User: The target is a DUF3617 domain-containing protein from Sphingomonadales, possibly one domain of a longer protein, and the binder is an antibody Fv. Residues are numbered straight along each chain as shown.
Target: MRSLLLRAALGLGIGLAATAAASPETARDLSALSALDSGRWQIRDLDSGASQTLCVGDRRVLMQIRHGAAQCEWTVIRNEARQSTITYSCPNGSGRTAMRLETPRLAQIDSQGVLNGIPYGMRAEARRTGACR
Starting heavy and light chains: VH: EVQLVESGGGLVQPGGSLRLSCAASGFTISDYAIHWVRQAPGKGLEWVAKIRLDGGFIYYADSVKGRFTISADTSKNTAYLQMNSLRAEDTAVYYCSRNLSPDSDYAFAYWGQGTLVTVSS VL: DIQMTQSPSSLSASVGDRVTITCRASQDIFESLAWYQQKPGKAPKLLIYSASTLQSGVPSRFSGSRSGTDFTLTISSLQPEDFATYYCQQTLQLPSITFGQGTKVEIK

Structure prediction before any mutation:
């Protein structure tokens, strides 16, 4: 994998690690995101306890849950085997999502942003629960 | 190596039109975002427009929306800024710039030399 | 819209001084901020991106930091070639105002 080495931009003469940023069509190129299974996912907000279910064919929806299917422009901040972090600019707002892969069916999602002028924050557990119907 | 060369600036009357070109070399413009940034004499930097062909993202500053059109010709590896209904406040040096890498649009890493547009009666 | 407020608008300093320039975003932009240097008659030059990452070829006396929506560019020991105008830029969302107003660093 020949990602150029801008791994979260860390003054990073410290590490030997590689970093990358992505184009708008790069959801498939984010390592941790690409490792997730498609299917039916439950998204549980860890602060409120609220849950929602998503049918995930395109894993990109998990990185911009509050913005849904909006056409957002992504900028990759971190692209590692178990962590993907992006910022995004959408017609209805912008935000930042950090996703940590635990297994192909379990991830932790931390999203912050603005939707239709209203700030939001979401720490969530995403778990694949089955096939989409 | 990576180079951006602006051209097409000049003197024009209010209400007139100009088309600026940003000729790119050392990279393929369809892989990056191209921005236009202008600077009025003695003033700061003002972002004007952006095109990212991959994904079809085009944006304009409110001050030029409806009057300016950004476009690109991939066969010539060149971006354009069509400027219509020009006003005195459009007088500036116009730069084109490219983002840092194909997937990192958080910095303008490469800039051209700029081309001067003067709008005066 | 995201507005960037940069201060000071100008400052006078001597070679060897520590110089600090600040930029405040009107809303959270995370680490989506870049710093540029511009000398008269020249295009801007990228110094720092993603708030704190030094661009290749930029001297290590330049550094950037973030605290919430406040961003700081520091020149630890000013050199003769550092007399220039500096701009911050938010890179999170377009369009609207993306650059700060600039800070002119002048020789004392």
């Amino acid at each position: 994998m020949r990602s150029l080495l801008l791994r979260a931009a860390l003054g990073l003469g410290i590490g030997l690690a590689a970093t990358a940023a992505a184009s708008p069509e790069t959801a498939r190129d984010l390592s941790a995101l690409s490792a997730l299974d498609s299917g039916r996912w439950q998204i549980r907000d860890l602060d409120s306890g609220a849950s929602q279910t998503l049918c995930v064919g395109d894993r990109r929806v998990l990185m911009q849950i509050r913005h849904g299917a909006a056409q957002c422009e992504w900028t990759v901040i971190r692209n590692e085997a178990r962590q993907s972090t992006i910022t995004y600019s959408c017609p209805n707002g912008s935000g930042r999502t950090a996703m940590r892969l635990e297994t192909p069916r379990l991830a932790q999602i931390d999203s912050q942003g603005v939707l239709n002028g209203i700030p939001y924050g979401m720490r969530a557990e995403a778990r694949r629960t089955g096939a989409c119907r | 190596e990576v180079q951006l060369v602006e051209s097409g600036g000049g003197l024009v009357q209010p209400g007139g039109s100009l088309r600026l070109s940003c000729a790119a070399s050392g990279f393929t413009i369809s892989d990056y975002a191209i921005h236009w940034v202008r600077q009025a004499p003695g003033k700061g930097l003002e972002w004007v427009a952006k095109i990212r062909l991959d994904g079809g993202f085009i944006y304009y500053a409110d001050s030029v929306k409806g009057r300016f059109t950004i476009s690109a010709d991939t066969s010539k590896n060149t971006a354009y800024l069509q400027m219509n209904s020009l006003r005195a406040e459009d007088t500036a040096v116009y730069y084109c710039s490219r983002n840092l890498s194909p997937d990192s649009d958080y910095a303008f890493a490469y800039w051209g030399q700029g081309t001067l547009v003067t709008v005066s009666s | 819209d995201i507005q960037m407020t940069q201060s000071p608008s100008s400052l006078s300093a001597s070679v060897g001084d520590r110089v600090t320039i600040t930029c405040r975003a009107s809303q959270d932009i995370f680490e989506s901020l870049a710093w540029y240097q511009q000398k008269p008659g020249k295009a801007p030059k990228l110094l720092i991106y993603s708030a704190s990452t030094l661009q290749s070829g930029v001297p290590s006396r330049f550094s950037g930091s973030r605290s919430g929506t406040d961003f700081t560019l520091t020149i630890s020991s000013l050199q003769p070639e550092d007399f220039a105008t500096y701009y911050c830029q938010q890179t999170l969302q377009l369009p609207s105002i993306t650059f700060g107003q600039g800070t002119k660093v002048e020789i004392k």
What does the site look like?

Expert: It is mostly strand, with a loop edge. The target offers an acid, E73, a base, R96, small polar residues such as T75, T87 and S94, and a loop edge that includes P24, Q71 and C72. In the starting design, heavy K50 and R52 form salt bridges with E73, heavy F57 covers P24, Q71, C72 and E73, and heavy Y106 lies against T75 and I77. On the light chain, F30 rests on G95, R96 and Q112, E31 pairs with R96, and L92 and Q93 reach S94. Every structure and every binding effect discussed here is a computed prediction, not a measurement.

User: Step one is heavy F57N. F57 is in CDR-H2, over P24, Q71, C72 and E73. What happens?

Expert: The substitution is predicted to be strongly harmful, so the starting design remains the working design. The model finds no reliable placement for the variant, leaving no new contacts to read. A likely reason is that small, polar asparagine cannot replace the broad aromatic surface of phenylalanine.

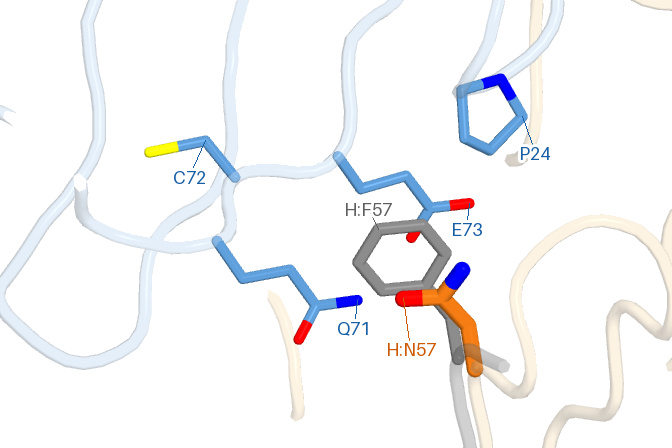
Heavy F57N near the target's P24, Q71, C72 and E73, with the old side chain gray, the new one orange and target residues blue; the variant is laid onto the earlier design's pose. The close-ups each come from a single predicted structure, whose polar contacts are dashed; the text follows the consensus of the predictions, so the two can differ.

User: Next, heavy S104Y. What does S104 do beforehand?

Expert: Very little: this CDR-H3 serine only grazes the target's T75. Even so, the tyrosine variant is a much poorer predicted binder, and the working design is unchanged. Its placement is too uncertain to show what the new ring would touch, so the contacts do not explain the result.

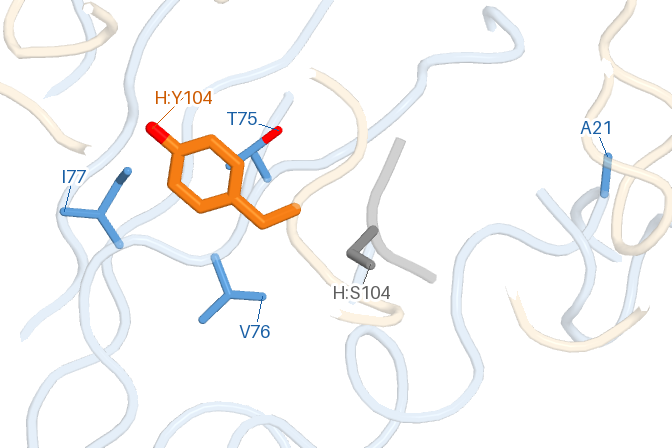
Heavy S104Y, drawn with the target's A21, T75, V76 and I77.

User: The third step pairs heavy Y106L with light Q93D. Y106, in CDR-H3, leans on T75 and I77, while Q93, in CDR-L3, touches S94. How does the pair do?

Expert: Together they are predicted to be strongly harmful, and neither is carried forward. Again no dependable pose emerges. The pair removes an aromatic ring and adds a negative charge, but nothing here separates the two effects.

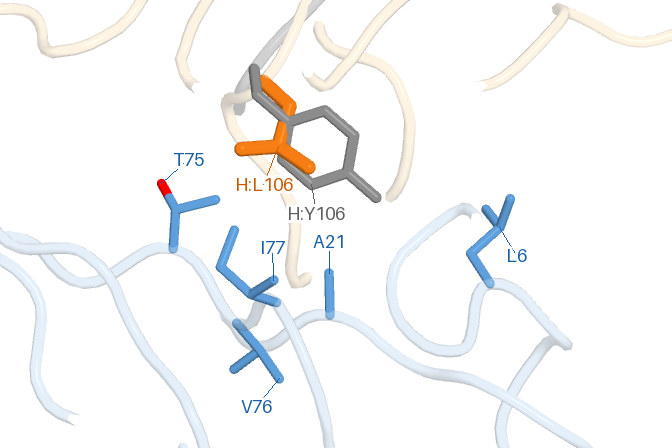
Heavy Y106L, laid onto the earlier design's pose, with the target's L6, A21, T75, V76 and I77.

User: Now light E31I. E31 is in CDR-L1, where it touches I77 and forms a salt bridge with the target's R96. Can isoleucine stand in?

Expert: By prediction, no: the substitution is strongly harmful, and E31 stays. The variant has no trustworthy pose. The probable cause is charge, since isoleucine cannot pair with R96 as glutamate does.

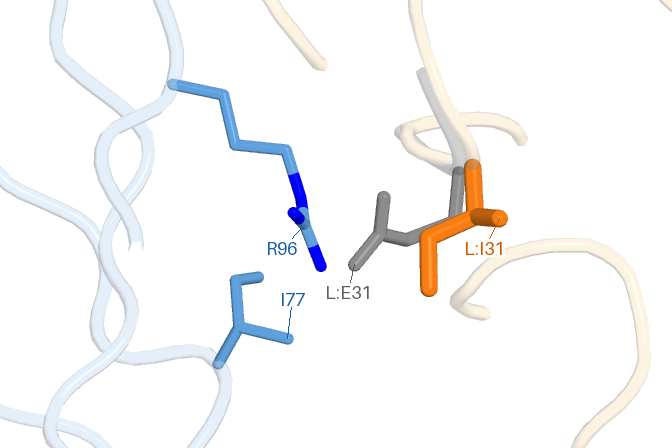
Light E31I, laid onto the earlier design's pose, beside the target's I77 and R96.

User: Step five moves to the light-chain framework with Y49R. Does Y49 touch the target at all?

Expert: It has no lasting contact there. Nevertheless, Y49R is a far poorer predicted binder, and the working design keeps its tyrosine. The model cannot place this variant confidently either, and with no contact to compare, the cause stays open.

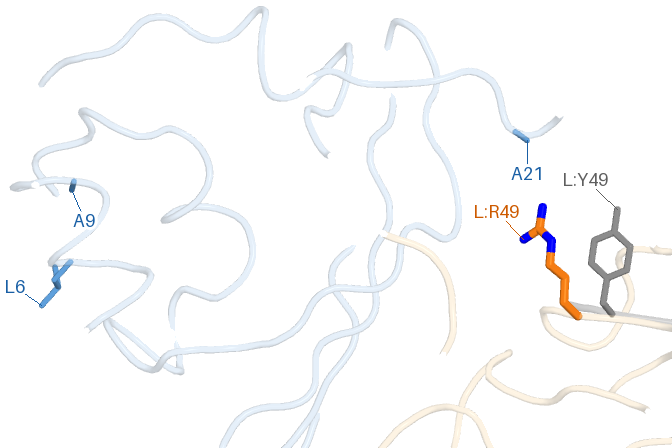
Light Y49R, with the target's L6, A9 and A21 drawn nearby.

User: Back to heavy position 106, this time alone: Y106P. The tyrosine still lies against T75 and I77. What does proline do?

Expert: Y106P is predicted to be helpful, and it becomes part of the working design. Proline keeps contact with T75 but not I77, and the whole pose shifts. Heavy S104 now rests on V76, while heavy D105 is no longer close to the target's E73, an acid like itself. Relief of that repulsion may contribute.

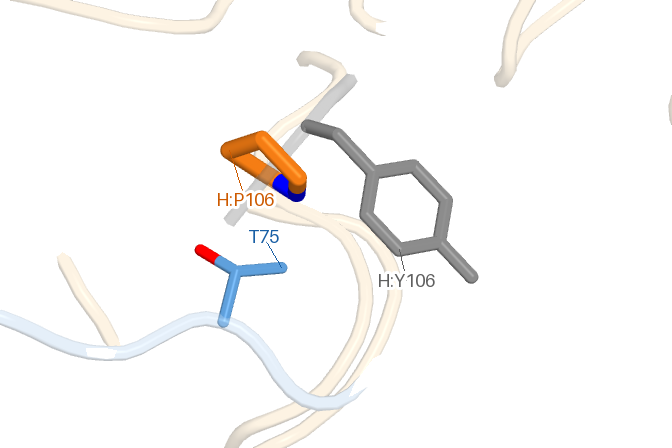
Heavy Y106P beside the target's T75, with the old binder laid onto the new pose.

User: Step seven is heavy D54R, in CDR-H2. What is D54 doing in the new working design?

Expert: It forms a salt bridge with the target's R2 and also sits against E25. Replacing it gives a better predicted binder, so D54R is carried forward too. The arginine lies against T26, and the R2 salt bridge is gone. One plausible reason is that the swap removes a negative charge from beside E25.

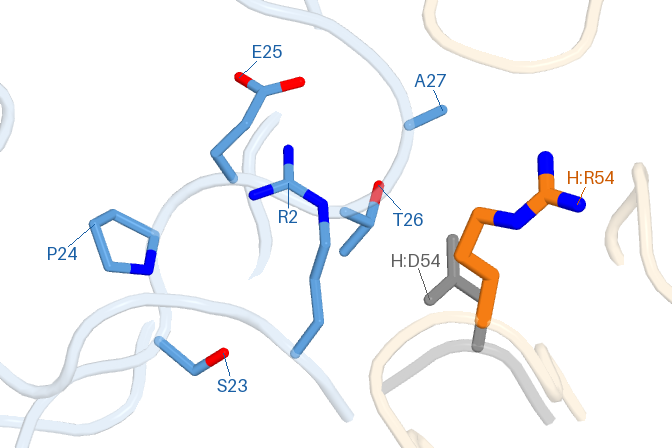
Heavy D54R, with the target's R2, S23, P24, E25, T26 and A27.

User: Then two at once: heavy F57R and light F30I. F57 now covers Q71, C72 and E73, and F30, in CDR-L1, rests on G95, R96 and Q112. Does the design tolerate losing both rings?

Expert: The combination is predicted to be strongly harmful, and both phenylalanines remain. No pose is secure enough to reveal new contacts. Loss of aromatic surface is a reasonable suspect, though this step cannot say which of the two matters more.

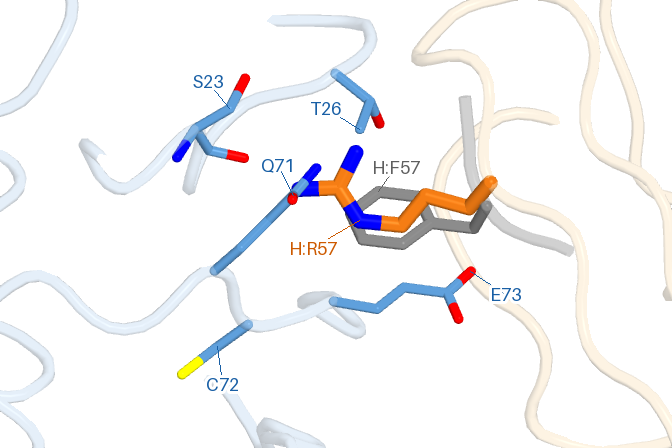
Heavy F57R, laid onto the earlier design's pose, with the target's S23, T26, Q71, C72 and E73.

User: What about light F30Y, which keeps a ring at that position over G95, R96 and Q112?

Expert: It is a plainly poorer predicted binder, so F30 stays. Tyrosine touches the same three target residues, although the pose shifts. The two side chains differ only by a hydroxyl, so that added polar group may be what the site accommodates badly.

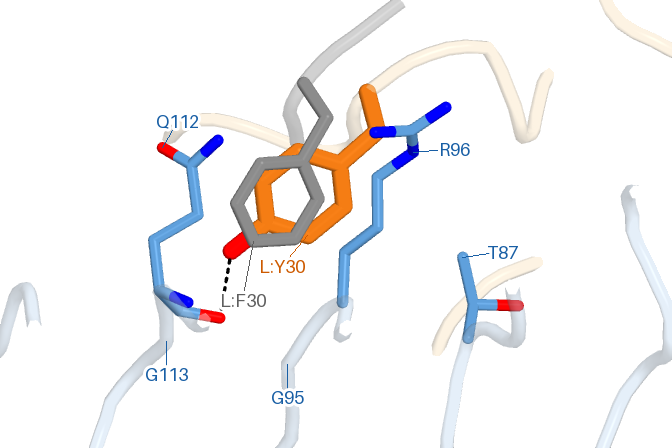
Light F30Y, with the target's T87, G95, R96, Q112 and G113.

User: Step ten is heavy S104D. In the working design S104 rests on V76. Could an acid find a partner?

Expert: It does find one, yet the substitution is predicted to be strongly harmful and is dropped. The aspartate forms a salt bridge with the target's R28, and heavy F57 regains contact with P24. Those gains point the other way from the outcome, so the contacts leave it unexplained.

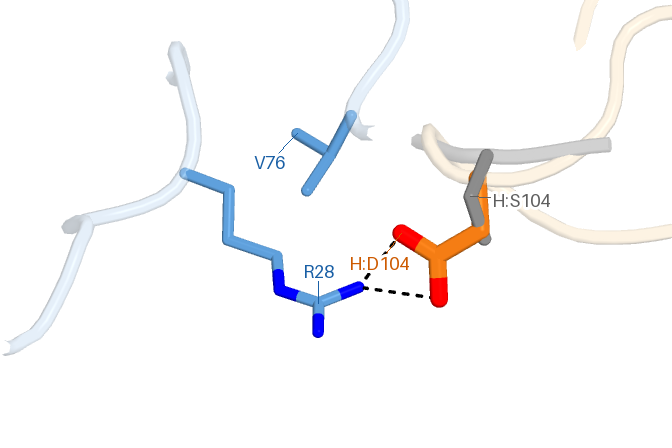
Heavy S104D near the target's R28 and V76, with the old binder laid onto the new pose.

User: Next comes another pair: heavy D105N in CDR-H3 and light T91L in CDR-L3. D105 only brushes T75, and T91 has no steady contact. Does anything change?

Expert: Yes, the pair is predicted to be helpful, and both substitutions enter the working design. Neither new residue holds a steady contact with the target. The benefit therefore has no visible source in the contacts, and it cannot be assigned to one residue or the other.

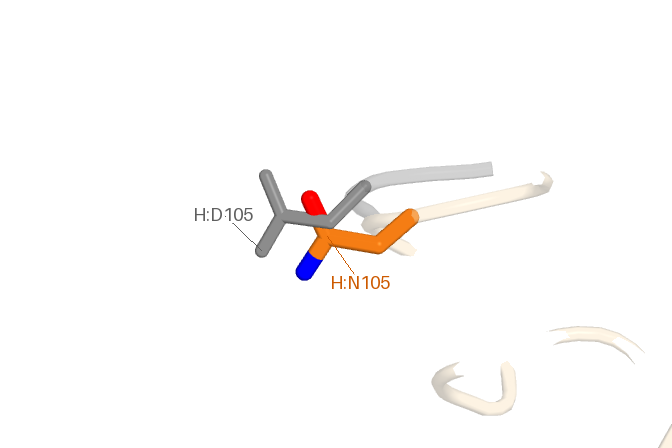
Heavy D105N, where no target residue is close enough to be drawn.

User: Heavy F57 again, now to glycine: F57G. The phenylalanine still covers Q71, C72 and E73. What if the side chain is simply removed?

Expert: That is predicted to be strongly harmful, and F57 is retained. Glycine has no steady contact with the target, and the pose shifts. Heavy S104 and light F30 gain contacts with V76 and T87, but heavy Y59 loses its hydrogen bond to E73, heavy D103 its backbone pairing with V76, and light L92 its touch on T87. The missing aromatic surface is the likeliest root of the trouble.

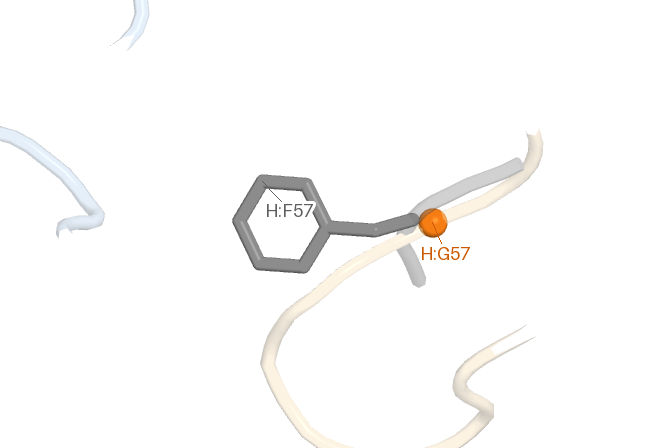
Heavy F57G, with the old binder laid onto the new pose and no target residue close enough to be drawn.

User: Step thirteen combines heavy S104R with light L94I. S104 now only skims T75 and V76, and L94, in CDR-L3, skims S89. How does this pair fare?

Expert: It is predicted to be harmless, about level with the working design, which therefore stays as it is. Arginine settles against V76, and the backbone at I94 hydrogen-bonds to S89. In the shifted pose, however, heavy D103 loses its salt bridge with the target's R28. Gains and losses may roughly cancel.

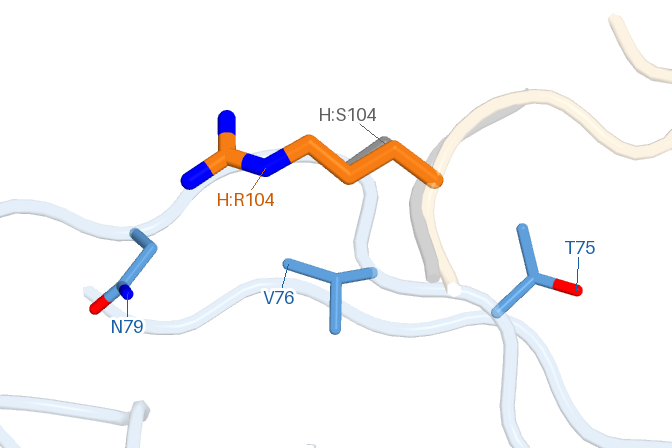
Heavy S104R, with the target's T75, V76 and N79.

User: And heavy P106H? The proline touches T75. Would a larger, polar ring do more?

Expert: It touches more, but it is a plainly poorer predicted binder, and P106 stays. Histidine reaches T75, V76 and I77, and its side chain hydrogen-bonds to the backbone of V76. Meanwhile the pose shifts, heavy D103 loses its salt bridge with R28, and light Q93 loses its contact with S94. Those losses may outweigh the local gains.

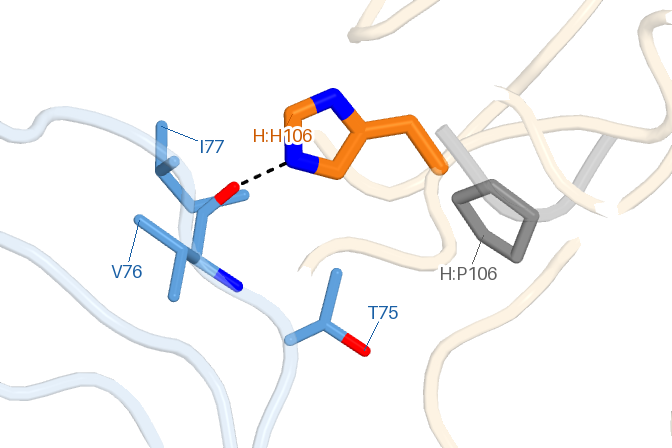
Heavy P106H, with the target's T75, V76 and I77.

User: So which design is the overall best, and how does it hold the target?

Expert: It is the working design carrying heavy D54R, D105N and Y106P with light T91L, and it is a far better predicted binder than the start.
Final heavy and light chains: VH: EVQLVESGGGLVQPGGSLRLSCAASGFTISDYAIHWVRQAPGKGLEWVAKIRLRGGFIYYADSVKGRFTISADTSKNTAYLQMNSLRAEDTAVYYCSRNLSPDSNPAFAYWGQGTLVTVSS VL: DIQMTQSPSSLSASVGDRVTITCRASQDIFESLAWYQQKPGKAPKLLIYSASTLQSGVPSRFSGSRSGTDFTLTISSLQPEDFATYYCQQLLQLPSITFGQGTKVEIK
Its modelled interface is confident. Heavy K50 and R52 form salt bridges with the target's E73, and Y59 hydrogen-bonds to it. Heavy F57 covers Q71, C72 and E73, P106 meets T75, and D103 pairs with R28 and, through its backbone, with V76. Heavy R54 now lies on P24, though close to R28, which has the same charge. On the light chain, F30 rests on G95, R96 and Q112, E31 pairs with R96, L92 touches T87 and S94, and Q93 hydrogen-bonds to S94.

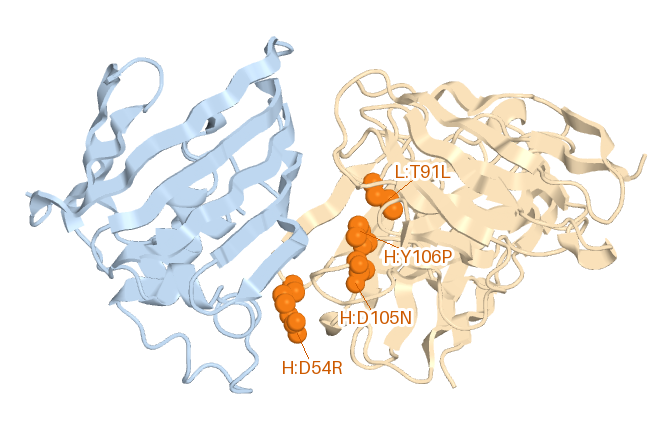
The whole final complex, with the target pale blue, the binder pale orange and the side chains that differ from the start shown as orange spheres.

User: What, then, does this target want from a binder?

Expert: The predictions favor an aromatic anchor at heavy 57: asparagine and glycine each fail there alone, and arginine fails alongside a second substitution. They favor phenylalanine at light 30, where even tyrosine is poorer, and an acid at light 31 to meet the target's R96. Basic residues at heavy 50 and 52 suit the target's acidic E73, though neither is varied here.

At heavy 106, proline is preferred to tyrosine and histidine; leucine also does badly, but only in a pair. At heavy 54, arginine is favored over aspartate, which sits beside the target's E25. The gain from heavy N105 and light L91 is shared, so each one's part is unknown.

As for what to avoid, tyrosine and aspartate at heavy 104 are both predicted to be strongly harmful, while arginine is harmless when paired with light L94I. Light Y49 is best left alone, even though it has no steady contact. Finally, extra contacts are not enough: S104D and P106H both gain some and are still poorer predicted binders. A new contact is worth judging by what the rest of the interface keeps.